Client: My target is a NIF system FeS cluster assembly NifU N-terminal domain-containing protein from Pseudomonadota, with this sequence: MIDQLYQKAILKHAAAAIGHGAVDPADRHLTVHNPLCGDRITVSLTLEGEKISSFAHKTKACVLCQASASILAESIVNETHESLEIVYQNLKSGLSDKQLTEWPEDKWRALHIFQPVSDHKNRFTCVTLPFEATLKALNGDKS

The starting binder is this nanobody: EVQLVESGGGLVQAGGSLRLSCVASGISVSEMDVAWYRQPPGNERDWVATIADLGTAEADSVKGRFTVSRDNAKNTLYLQMNSLEPEDTATYYCWDFRHDIWGQGTLVTVSS

How does it sit on the target?

Consultant: Every structure and every verdict on binding here comes from computation, not measurement. Numbering runs sequentially along each chain, without an antibody scheme.

The binder's CDR2 lies against the target's helical residues Q7, K8, I10, L11 and V63, and its D53 forms a salt bridge with target R123. Framework residues Y37 and W47 cover target A15. In CDR3, F97, R98 and D100 together meet target K60 through V63, plus Q66. Each step alters the best design so far, which I call the template.

Client: The first step is D33T in CDR1, where the aspartate only grazes target C62 and V63. What happens?

Consultant: Predicted affinity is lower, so the template stays. The variant has no reliable pose from which to read contacts. Threonine removes a charge and branches close to the backbone, and either might disturb this edge of the interface.

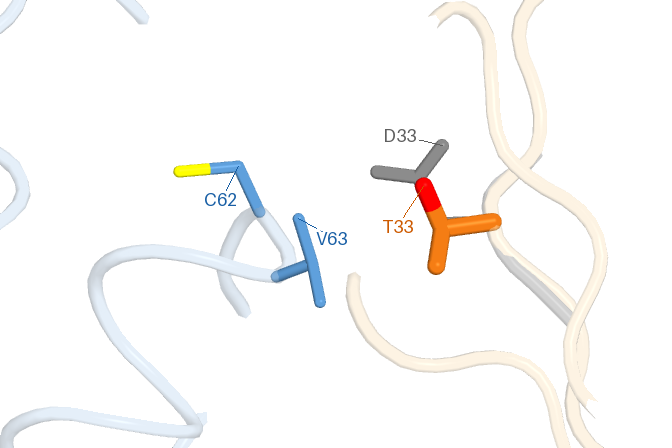
D33T laid onto the template's pose, with the old side chain in gray, the new one in orange, and target C62 and V63 in blue. Dashes in these pictures mark polar contacts in a single prediction; the text counts only contacts that most of the models share.

Client: What about F97M in CDR3? The phenylalanine rests on target V63 and Q66.

Consultant: This is predicted to be very helpful, and it becomes the template. M97 keeps both contacts and reaches target A14, while its backbone hydrogen bonds to target Q66 and the backbone of A61. A flexible, nonpolar chain probably fits between these helical residues better than a rigid ring, letting the loop settle.

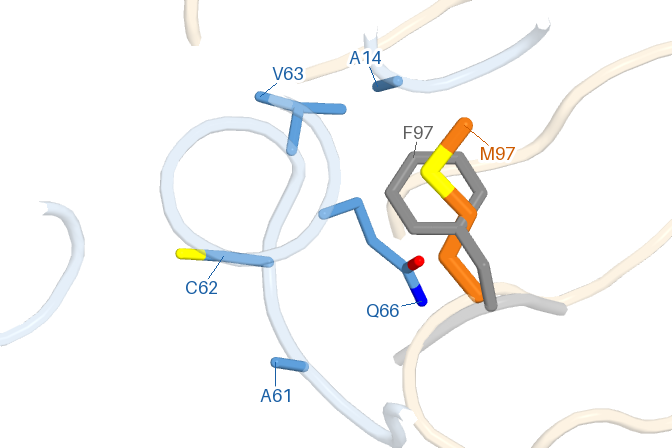
F97M among target A14, A61, C62, V63 and Q66.

Client: In CDR2, G55 makes only glancing contact with target Q7 and L11. How does G55N fare?

Consultant: Predicted affinity is much lower, and glycine stays. N55 meets target D3 and Y6, and binder A52 also picks up Y6. However, binder L54 loses target I10 and V63, and binder T56 loses its backbone hydrogen bond to Q7. The added side chain seems to pull CDR2 out of its seat.

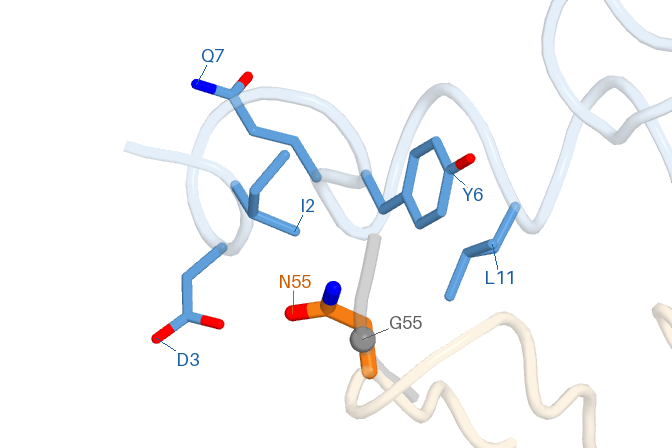
G55N with target I2, D3, Y6, Q7 and L11.

Client: And R98S in CDR3? In the template, that arginine lies against target C62.

Consultant: The substitution is predicted to be very harmful and is dropped. No dependable pose emerges. Serine may simply be too short to cover the target loop as arginine's long chain does.

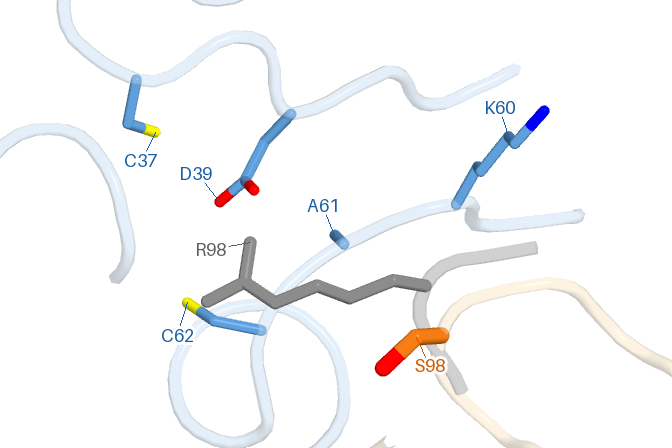
R98S near target C37, D39, K60, A61 and C62.

Client: Binder A57, in CDR2, nestles against target K8 and L11. What does A57E do?

Consultant: It is predicted to be harmful, so alanine remains. E57 touches the same two residues, but binder T50 loses target L11, and the bond from binder T56 to Q7 disappears. Any attraction to the lysine is probably outweighed by the cost of fitting a longer, charged group beside the leucine.

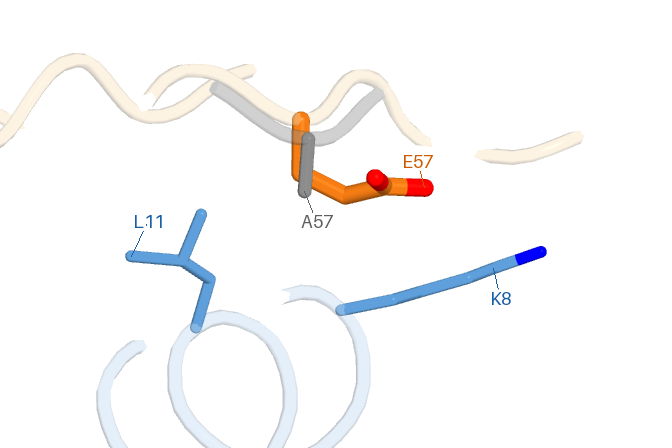
A57E beside target K8 and L11.

Client: Suppose binder G55, with its light touch on target Q7 and L11, takes the substitution G55Y?

Consultant: Predicted affinity is far lower, and the template is unchanged. The variant cannot be placed with confidence. The ring may lack room, or the loop may need a backbone shape that glycine adopts most easily.

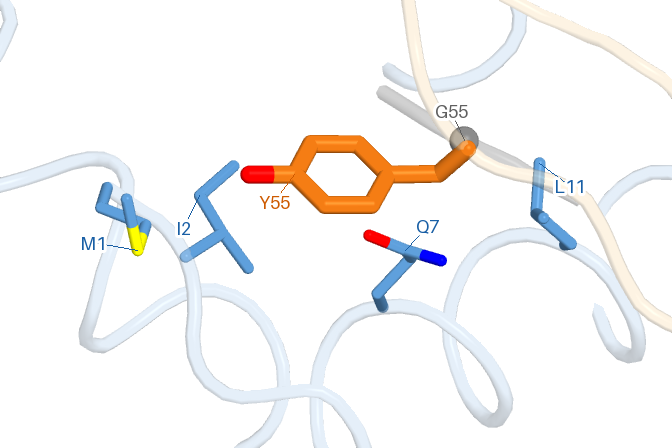
G55Y laid onto the template's pose, with target M1, I2, Q7 and L11.

Client: Next door, binder T56 hydrogen bonds to target Q7 through its backbone. What about T56Y?

Consultant: That is predicted to be harmless, though with no real gain, so threonine stays. Y56 keeps the bond, and binder D60 gains a salt bridge with target K8. A contact made through the backbone plausibly leaves the side chain free to vary.

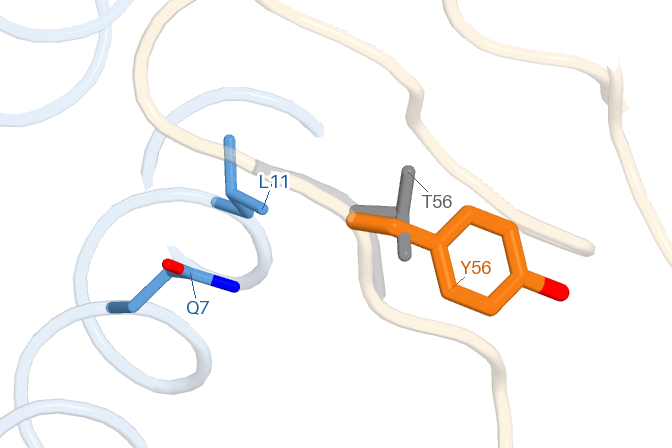
T56Y with target Q7 and L11.

Client: How about A57S, at the binder alanine that sits on target K8 and L11?

Consultant: It is predicted to be very harmful and is not kept. S57 still touches both residues, so the contacts don't explain the drop. One possibility is that a hydroxyl is costly to bury against leucine and the hydrocarbon stem of lysine.

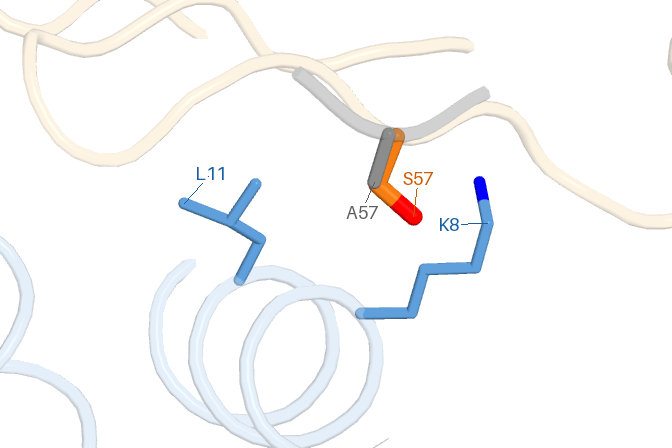
A57S beside target K8 and L11.

Client: And A57K, replacing the same alanine against target K8 and L11?

Consultant: Predicted affinity is much lower, so alanine stays again. There is no trustworthy pose. Repulsion from target K8 and K12 could contribute, but since glutamate and serine also fare badly, the broader inference is that this spot prefers a small, nonpolar group.

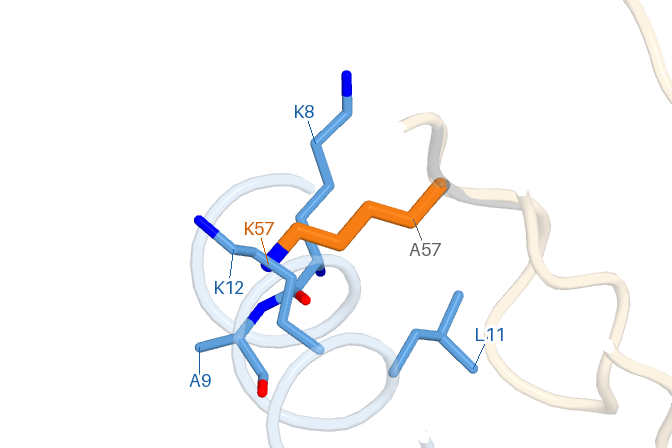
A57K laid onto the template's pose, with target K8, A9, L11 and K12.

Client: In CDR3, W95 just brushes target A14 and Q66. What comes of W95T?

Consultant: This step is predicted to be very harmful, and tryptophan is retained. T95 makes no lasting contact with the target. Losing so light a touch hardly accounts for the effect, so the large ring may also brace CDR3.

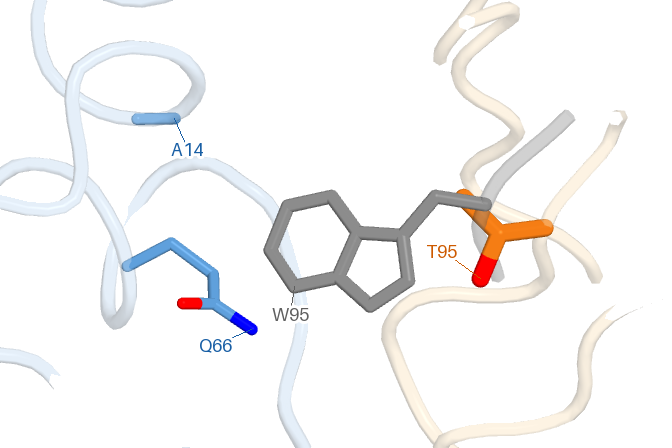
W95T with target A14 and Q66.

Client: What does G55K do at the binder glycine that skims target Q7 and L11?

Consultant: It leaves predicted affinity far lower and is set aside. No convincing pose is found. An amide, a ring and now a flexible, charged chain all suffer here, suggesting a limit of space or backbone geometry more than of any one chemistry.

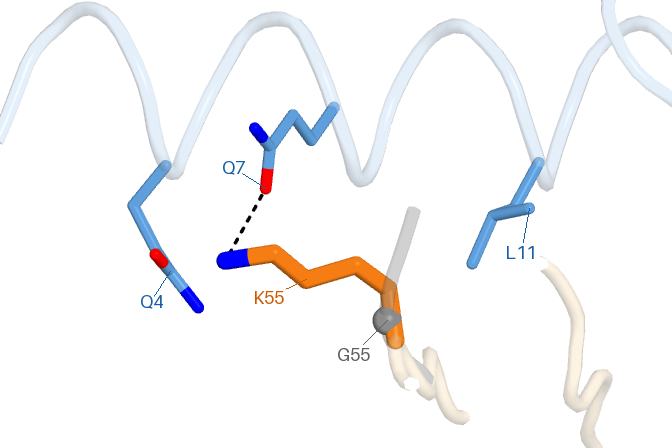
G55K near target Q4, Q7 and L11.

Client: E58, in CDR2, has only marginal contact with target K8. What about E58A?

Consultant: Predicted affinity is about the same, and the template keeps glutamate. A58 makes a backbone hydrogen bond to target K8, and binder D60 forms a salt bridge with that lysine. The glutamate's charge looks dispensable, perhaps because D60 can serve as the partner.

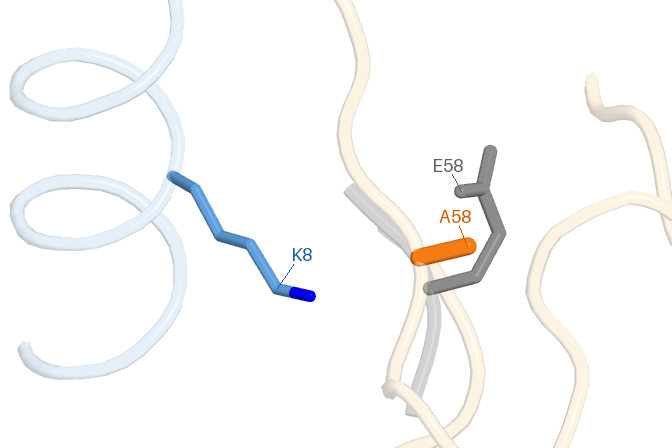
E58A beside target K8.

Client: L54, also in CDR2, presses against target Q7, I10 and V63. How does L54I do?

Consultant: Predicted affinity is higher, and this becomes the template, with M97 carried along. I54 holds all three contacts and adds target L11. Isoleucine is similarly hydrophobic but branches nearer the backbone, a shape that probably fills this nonpolar patch more snugly.

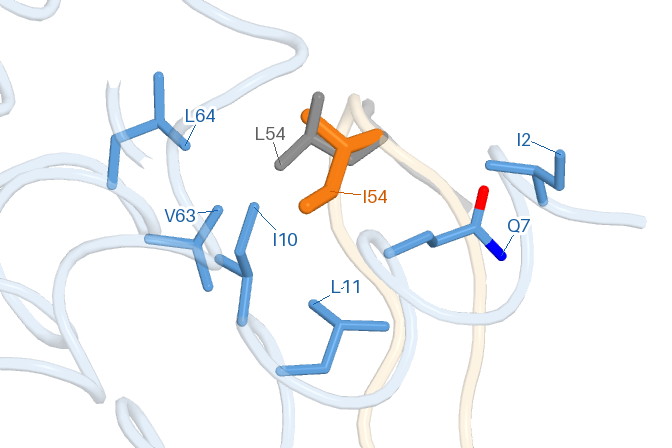
L54I among target I2, Q7, I10, L11, V63 and L64.

Client: What about V29A in CDR1, where the valine has no consistent contact with the target?

Consultant: It is predicted to be helpful and joins the template. A29 makes no consistent contact either, and binder D33 stops packing against target V63. The contacts don't explain the gain, though a smaller side chain might let CDR1 settle differently.

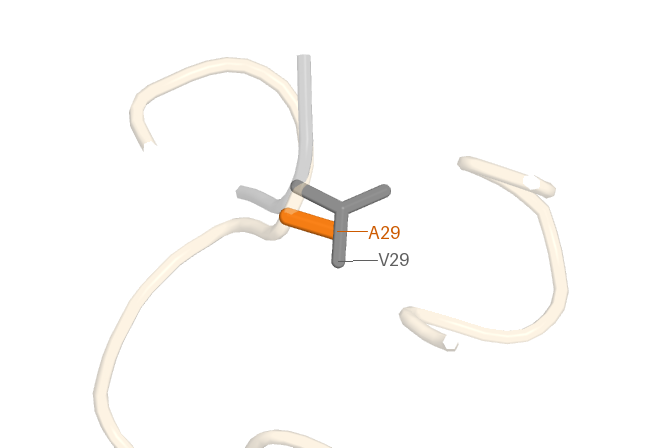
V29A, with no target residue close enough to be drawn.

Client: And G55F, at the binder glycine lying lightly against target Q7 and L11?

Consultant: That is predicted to be very harmful, so the template stands. The variant has no reliable pose. With a purely nonpolar ring also disfavored, crowding or backbone strain remains the likeliest reading.

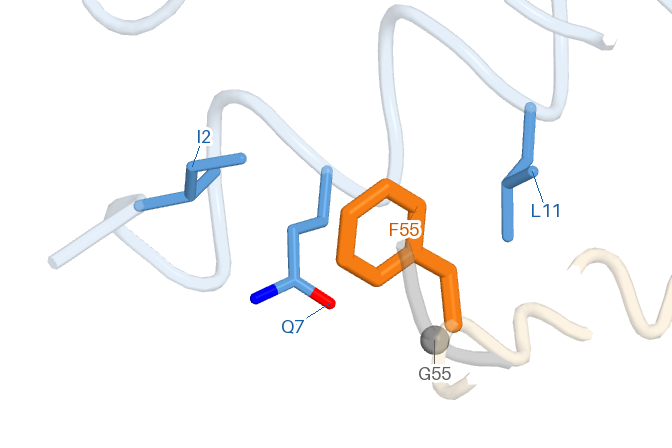
G55F laid onto the template's pose, with target I2, Q7 and L11.

Client: Which design comes out best overall?

Consultant: The one combining V29A, L54I and F97M, which has a confidently modelled interface and much higher predicted affinity than the start. Its sequence is: EVQLVESGGGLVQAGGSLRLSCVASGISASEMDVAWYRQPPGNERDWVATIADIGTAEADSVKGRFTVSRDNAKNTLYLQMNSLEPEDTATYYCWDMRHDIWGQGTLVTVSS

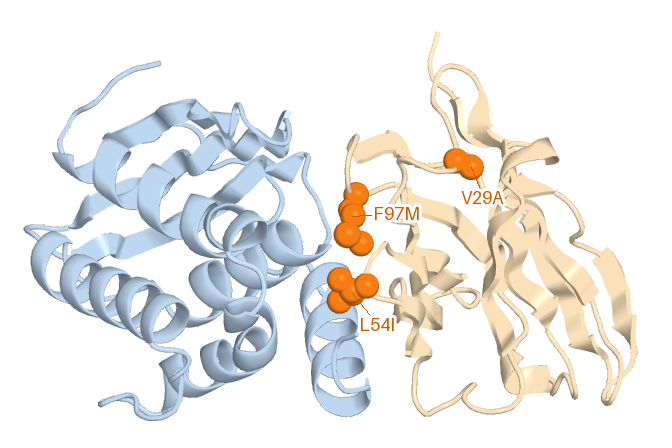
The whole final complex, with the target in pale blue, the binder in pale orange, and the side chains changed by V29A, L54I and F97M as orange spheres.

Client: So what does this target want from a binder?

Consultant: The predictions favor closely fitted, nonpolar side chains against the target's I10, L11, A14 and V63. On the binder, that means branched isoleucine at 54, small alanine at 57 and flexible methionine at 97. They also favor keeping glycine at 55, aspartate at 33, bulky tryptophan at 95 and long arginine at 98, with alanine at 29 apparently helping indirectly.

Around that core, binder Y37 and W47 cover target A15, while binder D53 and D60 pair with target R123 and K8, although no substitution tests those positions. Binder positions 56 and 58 bond through their backbones, and each tolerates the one replacement tried.

The predictions argue against adding a side chain at 55, putting polar or charged groups at 57, shrinking 95 or 98, or placing threonine at 33. They also caution against treating a light contact as a free position, since binder D33, G55 and W95 hardly meet the target before substitution, yet replacing each lowers predicted affinity.